Mutating a minibinder against Bacillus gp17

The target is the tail completion protein gp17 from Bacillus: MSLDAASEIASKLKLDKELNTLVEGGIHRGIASDSTKYPRIIFLELKNAEDNFYDNESQGSEVRYQFSVFCNSATVSKEKHIVKALNKCIKELGYVRYDSQDLPEIEEKIYHKALRYRKSFFN

The starting binder, our first template, is: SEIERFKRRLEKVEKEMKELFEKMDKEPVSDEMKEEYQEVQREVFTLSDMVALALARNPNDPELQRLREELQKLEIKLVKKLIEQQ

The predicted pose of the binder on its target:
Amino acid sequence: MSLDAASEIASKLKLDKELNTLVEGGIHRGIASDSTKYPRIIFLELKNAEDNFYDNESQGSEVRYQFSVFCNSATVSKEKHIVKALNKCIKELGYVRYDSQDLPEIEEKIYHKALRYRKSFFN
Amino acid sequence: SEIERFKRRLEKVEKEMKELFEKMDKEPVSDEMKEEYQEVQREVFTLSDMVALALARNPNDPELQRLREELQKLEIKLVKKLIEQQ
């Protein structure tokens, strides 16, 4: 369902110079890269067949993505700028952000910001 | 009920995650294990999203609040495991 959406997102993010300058560890779909550099971004589709049961009477196609921004202590100061640059890119593709969570790993001092976006496709 | 479905999914993914992490600790990480990790990651994040949407509709439900807390713990464990593989 969403392979074209994932490719569209990947292409959009690869082309943004500001974002790529900020994110030295790169932007990766699904599986973490072999890179140990920070900041880095991982994104993946949130697949939820059970949401279709809740909305089946008024249903359009919807895709949802999570973008996970990872920073360490040396790079967490860039987090706000990365989130802004990412948001600009994803909003230009017609997505709306609907959730944001801070999920820090305190012992390793890895700062994880999870951002969730959705886009509806109607006939 | 919706909350009971969330609890069952949480129990299932916790078991899958535990079994996967034990394998990853015992042997070199294979391509199959990487695919399993990606699927567990997707399941946890998807369930976390479902609980967050349910909380938006009923923000004072203590069982939903507890489920969100448990899922945050799982998300952190996933990140820790990812870091350890590097």

Every structure and every change in binding described here is a prediction, not a measurement.

On the binder's third helix, Lys80 lies against target Glu105 and forms a salt bridge with Glu107, while Leu82 grazes target Ala32. Is binding predicted to improve with K80R and L82F? No, it stays about the same. Arg80 pairs with both glutamates and Phe82 meets target Ile31 and Arg40, but added contacts need not bring a gain. We keep the template.

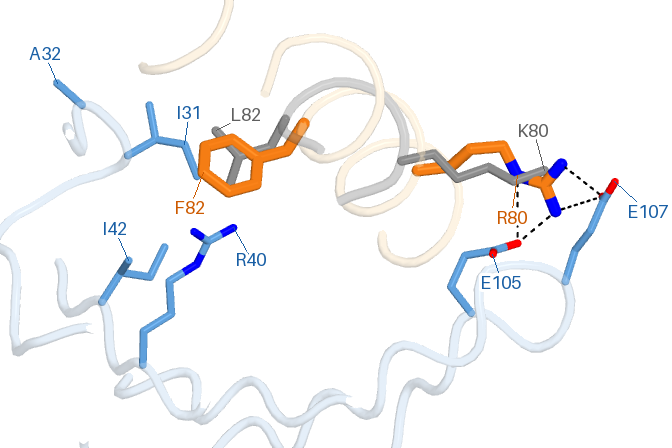
K80R and L82F near target Ile31, Arg40, Glu105 and Glu107, with old side chains gray, new ones orange and target residues blue. Dashes in these pictures mark polar contacts in a single prediction; a bond that most other predictions lack is treated as absent in the text.

On the binder's second helix, Gln41 rests on target Leu44, and Phe45 on Leu44 and Gln66. Would Q41T with F45N bind more tightly or more loosely? More loosely, by prediction, and the mutant cannot be placed reliably. Both side chains shrink, probably leaving the greasy Leu44 poorly covered.

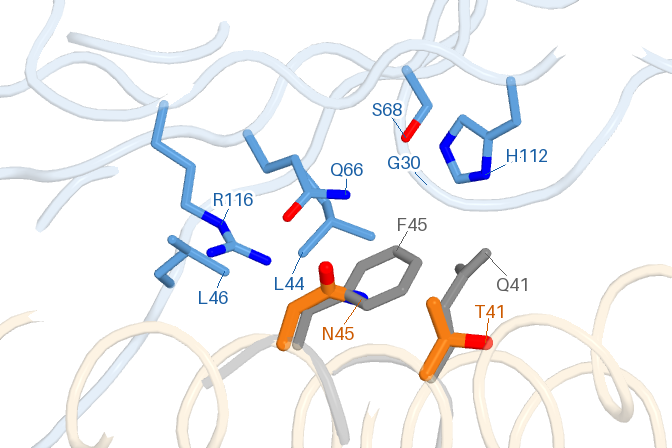
F45N and Q41T laid onto the template's pose, near target Leu44 and Gln66.

Binder Arg5, on the first helix, has no lasting contact, while Val79 sits against target Phe70 and His112. What's the verdict on R5F with V79K? Neutral: predicted binding is essentially unchanged. Phe5 reaches target Glu50 and Lys79 turns to Glu105, but binder Glu75 and Ile83 lose their contacts. Gains and losses may cancel.

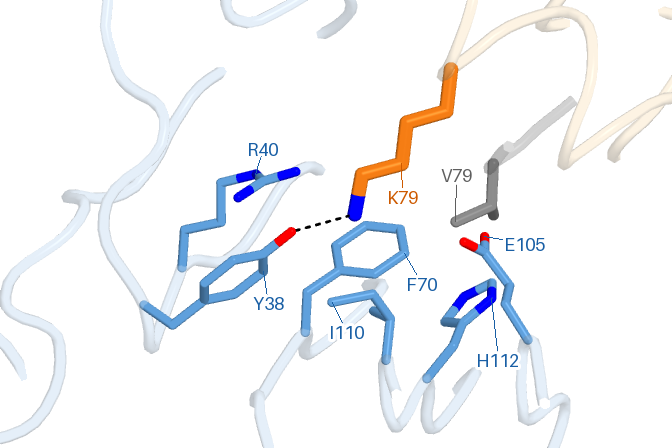
V79K with target Phe70, Glu105 and His112.

Binder Asp49, on the second helix, nestles against target Leu46, Tyr98 and Arg116, with a salt bridge to Arg64 and a hydrogen bond to Tyr98. Can you tell whether D49W improves affinity when joined by K80N, which replaces the partner of target Glu107? No, predicted affinity drops, and the binder's position becomes uncertain. Both mutations remove a salt-bridging charge, and tryptophan may also be too bulky here.

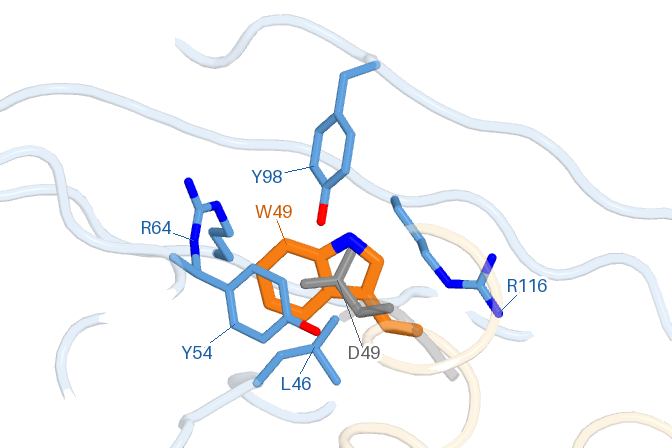
D49W among target Leu46, Arg64, Tyr98 and Arg116.

F45Q replaces the binder's ring on target Leu44 and Gln66, and D49Y replaces its acid beside target Arg64. Does this mutant gain or lose affinity? It is predicted to lose, with no trustworthy arrangement to inspect. Tyrosine can hydrogen-bond but cannot supply aspartate's charge, and glutamine offers less nonpolar surface than phenylalanine. Either could be responsible.

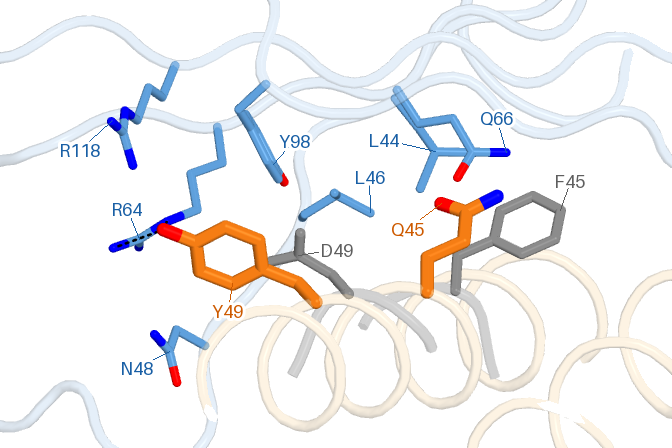
D49Y and F45Q near target Leu44, Arg64, Gln66 and Tyr98.

Binder Gln72, on the third helix, leans on target Leu103, and Leu82 skims target Ala32. Does the binder do better with Q72E and L82F? No, predicted binding is worse, and the docking is unreliable. Since L82F was tolerated alongside K80R, suspicion falls on Q72E, which may put an unwelcome charge beside a hydrophobic residue.

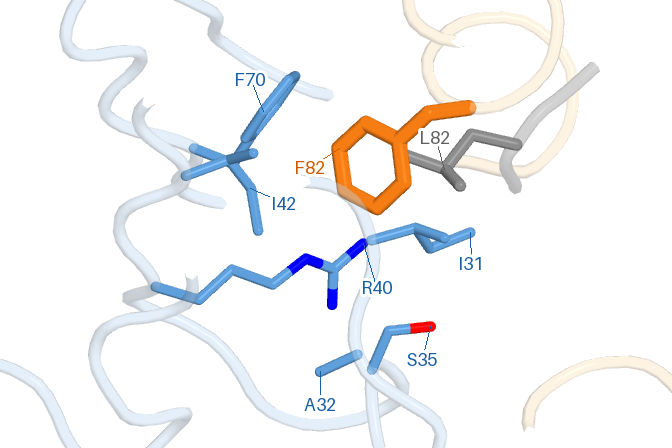
L82F near target Ile31, Ala32, Arg40 and Phe70.

Binder Ala52, on the second helix, only brushes target Asp99 and Arg116, while Val79 touches target Phe70 and His112. Should A52V with V79A hold more tightly or more loosely? Neither; it is predicted to bind about as well. Val52 reaches Asp99, and Ala79 keeps Phe70 but not His112. Binder Gln38 and Lys80 also pick up target Leu44 and Glu108, respectively, perhaps offsetting the smaller side chain.

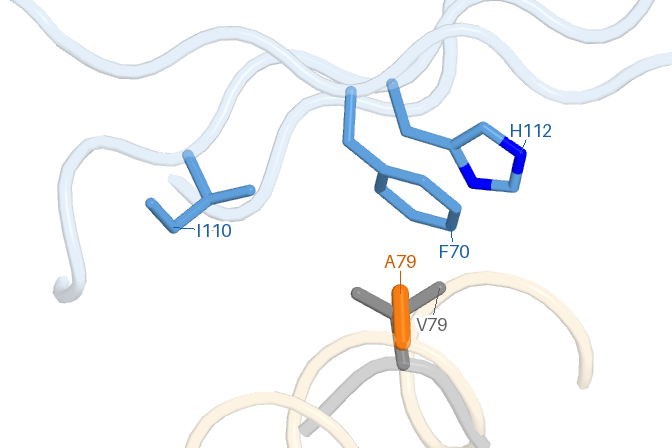
V79A with target Phe70, Ile110 and His112.

Binder Glu2 makes no regular contact, whereas Asp49 bonds to target Arg64 and Tyr98. What's the verdict on E2L with D49E? Unfavourable, with weaker predicted binding and no dependable placement. Position 49 is the likelier cause. Glutamate keeps the charge but adds a methylene group, which may push the carboxylate out of line with its partners.

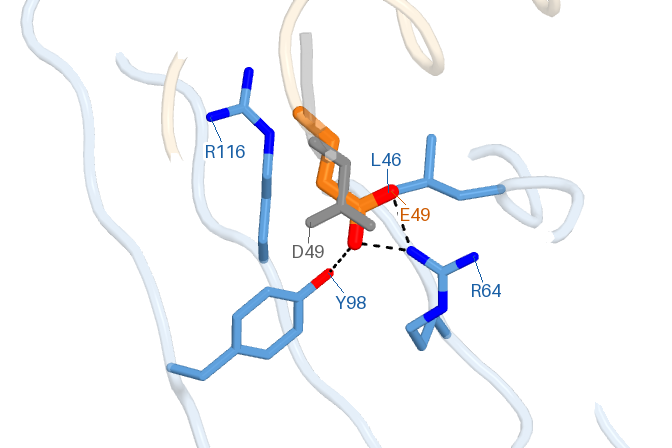
D49E among target Leu46, Arg64, Tyr98 and Arg116.

Consider again the binder's Asp49 and Lys80, paired with target Arg64 and Glu107. Do D49L and K80H improve affinity? No, computed affinity falls, and the model cannot settle on a complex. Leucine is close to aspartate in size but cannot make its polar bonds, and histidine, mostly uncharged, is probably a poor substitute for lysine.

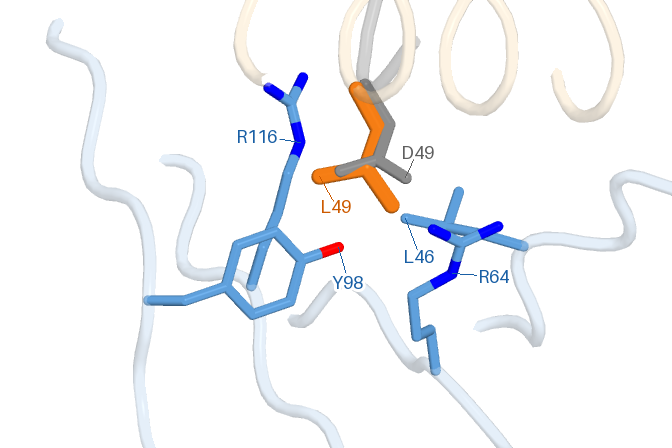
D49L laid onto the template's pose, near target Leu46, Arg64, Tyr98 and Arg116.

Now D49E lengthens the binder's acid at target Arg64, while L82R replaces the leucine on the fringe of target Ala32. Is affinity gained or lost? The prediction is a loss, with the binding geometry unresolved. The new arginine may contribute, but the result agrees with a need for the shorter acid at 49.

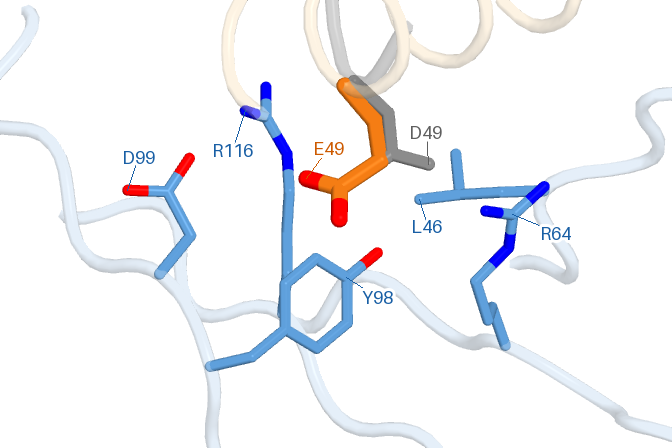
D49E laid onto the template's pose, with target Arg64, Tyr98, Asp99 and Arg116.

Binder Ile83, late in the third helix, lies on target Ile110. Is binding better if I83M accompanies D49E at the Arg64 site? No, it is predicted to be worse, again without a credible pose. Glutamate at 49 has now fared poorly with three different companions, which strongly suggests that charge alone is not enough there.

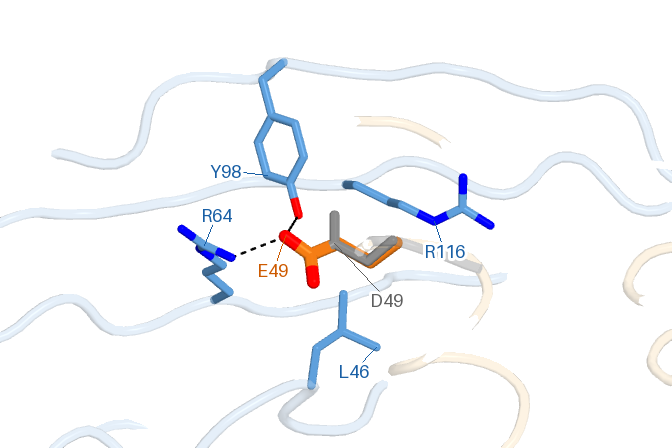
D49E beside target Leu46, Arg64, Tyr98 and Arg116.

Binder Glu2 has no regular partner, and Lys34, on the second helix, just reaches target Ile31. Will E2I with K34W bind more tightly or more loosely? Neither, as predicted binding hardly moves. Ile2 stays out of contact and Trp34 settles on Ile31. Meanwhile binder Glu75 loses its salt bridge to target Arg116 and Val79 leaves target His112, possibly cancelling any benefit. The starting binder is still our template.

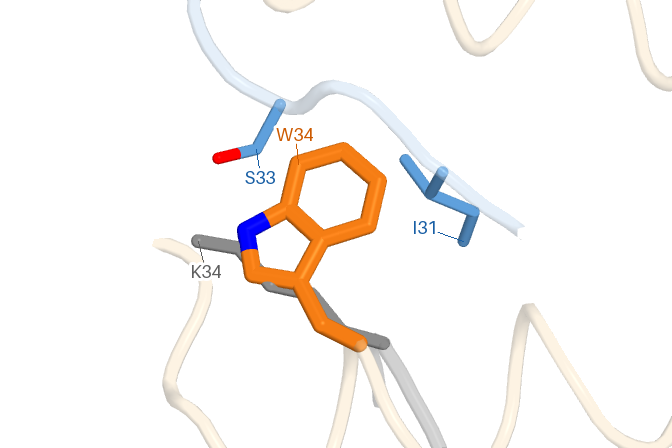
K34W with target Ile31 and Ser33.

Binder Ser48, on the second helix, hydrogen-bonds to target Arg116, and the terminal Gln86 lightly brushes target Ala32, Ser35, Thr36 and Arg40. What's the verdict on S48D with Q86L? Very favourable: predicted binding improves greatly, and this mutant becomes the template.

Asp48 forms a salt bridge with Arg116 and a hydrogen bond with target Gln101. Binder Asp49 now bridges to Arg116 too, and binder Arg68 hydrogen-bonds to Gln101, though it also comes near Arg116's like charge. Binder Arg42 loses its hydrogen bond to the backbone of target Glu45. Leu86 only skims the surface, so the acids gathered around Arg116 are the likelier explanation, although neither mutation is tested alone.

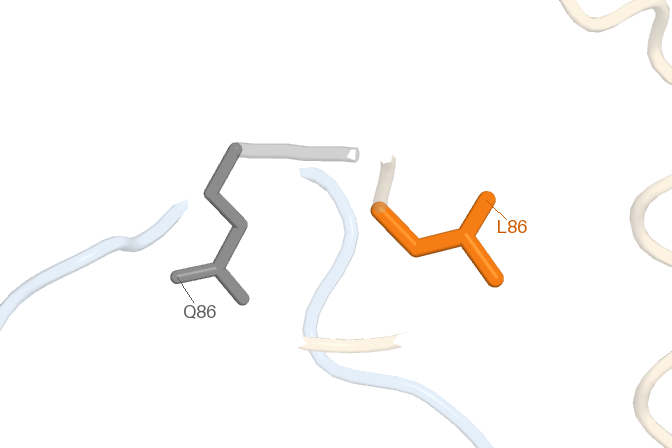
Q86L, with the old binder laid onto the new pose and no target residue close enough to draw.

In this template, binder Phe45 rests on target Gln66, and Ile83 on target Ile110. Do F45Y and I83V improve affinity? Yes, predicted affinity rises, and both are carried forward. Tyr45 covers Leu44 as well as Gln66, and Val83 keeps Ile110, which binder Val79 now reaches too. Binder Arg42 regains its backbone bond and Lys34 meets target Ser33, while Glu75 loses its salt bridge to Arg116. Keeping the ring while trimming position 83 may let the helices seat better, but we cannot divide the credit.

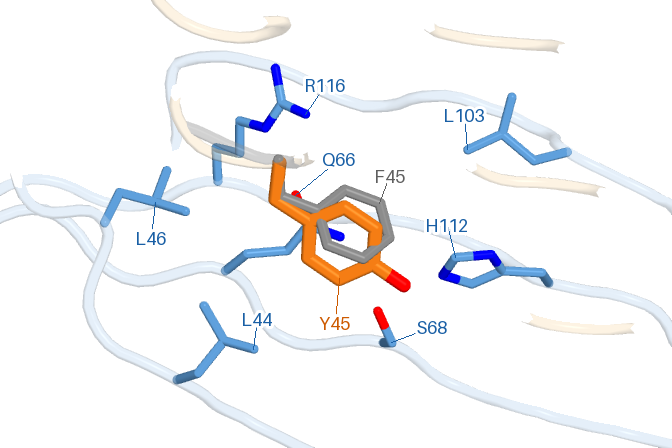
F45Y with target Leu44, Leu46 and Gln66.

On the third helix, binder Glu75 now touches only target Leu103, and Glu84 sits near the like charge of target Glu108. Does E75Q with E84L gain or lose affinity? It gains, by prediction, and becomes the template. Gln75 keeps Leu103, and Leu84 lies against Glu108. Plausibly, one mutation removes an acid that no longer has a salt bridge, while the other replaces repulsion with contact.

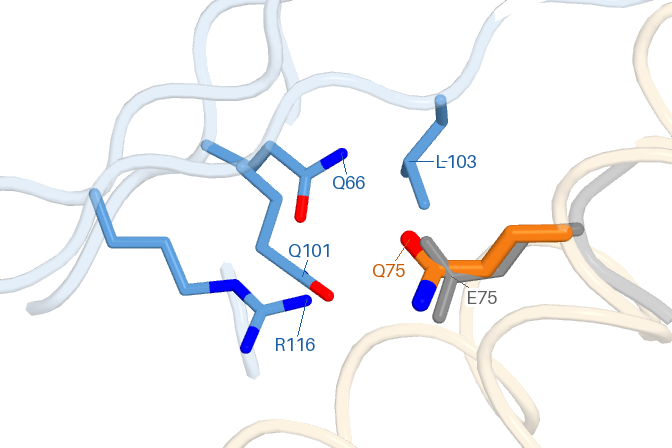
E75Q among target Gln66, Gln101, Leu103 and Arg116.

Binder Met17, on the first helix, has no lasting contact, and Ala52 grazes target Asp99 and Arg116. Does the binder do better with M17Q and A52F? No, predicted binding is about the same, so the template stands. Gln17 also has no partner. Phe52 meets target Tyr98 and Asp99, while binder Val79 loses target Ile110. As with valine, position 52 seems to accept extra bulk without clear reward.

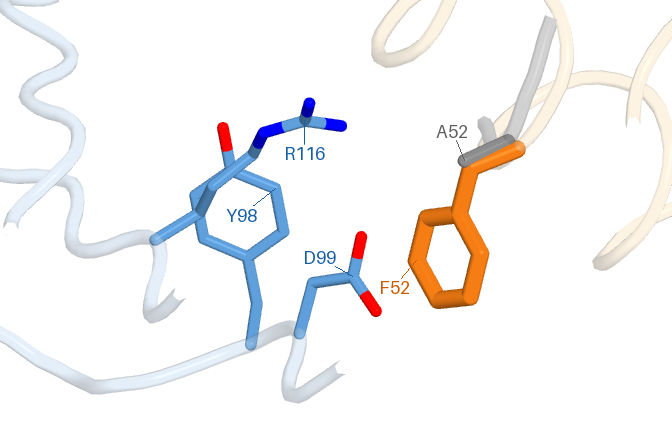
A52F with target Tyr98, Asp99 and Arg116.

Binder Gln72 now hydrogen-bonds to target Gln101 and touches Leu103, while Ile76, a turn along, lies on target Leu103 and Glu105. Would Q72E with I76F bind more tightly or more loosely? More loosely, the prediction says. Glu72 loses the hydrogen bond and scarcely reaches Leu103, while Phe76 touches Leu103 and Pro104. Binder Asp48 and Arg68 also lose their bonds to Gln101, and Leu82 leaves target Ile31, though Val79 gains Glu105. Both mutants carrying Q72E have done worse, suggesting that the neutral amide suits this site, but the bulky Phe76 may share the blame.

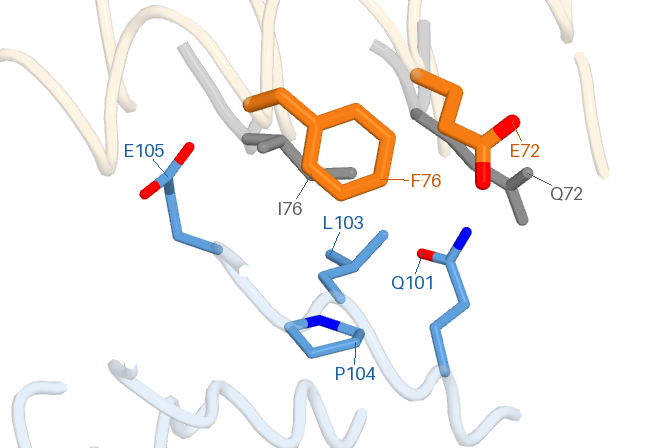
I76F and Q72E with target Gln101, Leu103, Pro104 and Glu105.

Binder Arg42 hydrogen-bonds to the backbone of target Glu45, and Leu86 skims target Ser33. What's the verdict on R42K with L86G? Neutral, with little change in predicted binding. Lys42 merely brushes Glu45, and Gly86 grazes target Asp34. Binder Asp49 loses its packing against Tyr98 and its bridge to Arg116, and Met50 leaves target Asn48. The contacts do not explain why this costs so little, but Leu86 appears dispensable, which again points to S48D for the earlier gain.

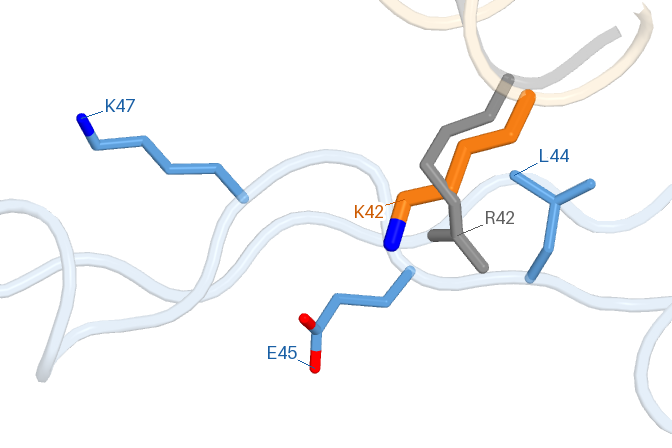
R42K with target Leu44, Glu45 and Lys47.

The best design overall carries F45Y, S48D, E75Q, I83V, E84L and Q86L. It is predicted to bind far better than the start, with a confidently modelled interface: SEIERFKRRLEKVEKEMKELFEKMDKEPVSDEMKEEYQEVQREVYTLDDMVALALARNPNDPELQRLREELQKLQIKLVKKLVLQL

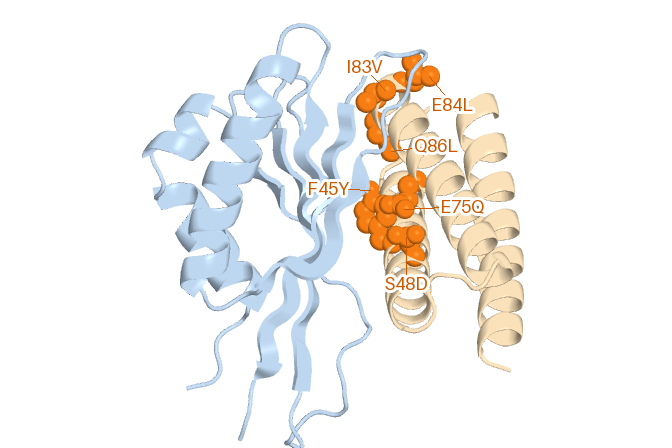
The whole final complex, with the target pale blue, the binder pale orange and the side chains that differ from the start as orange spheres.

So what does gp17 want from a binder? On the second helix, the predictions favor aspartates at 48 and 49, facing target Arg116 and Arg64 and hydrogen-bonding to Gln101 and Tyr98. Beside them they favor an aromatic ring at 45, tyrosine in the best design, over target Leu44 and Gln66.

On the third helix, they favor neutral glutamines at 72 and 75 against target Leu103, with Gln72 and Arg68 bonding to target Gln101. Modest hydrophobic side chains at 76, 79 and 83 cover target Leu103, Phe70 and Ile110, although 79 tolerates change. Lysine or arginine at 80 suits target Glu107, and leucine at 84 suits Glu108.

The predictions argue against replacing Asp49, even with glutamate, against losing the ring at 45, and against acids at 72 or 84. Extra bulk at 34, 52 or 82 adds contacts without evident benefit. Since the mutations all come in pairs, these preferences are inferences, firmest where different mutants agree.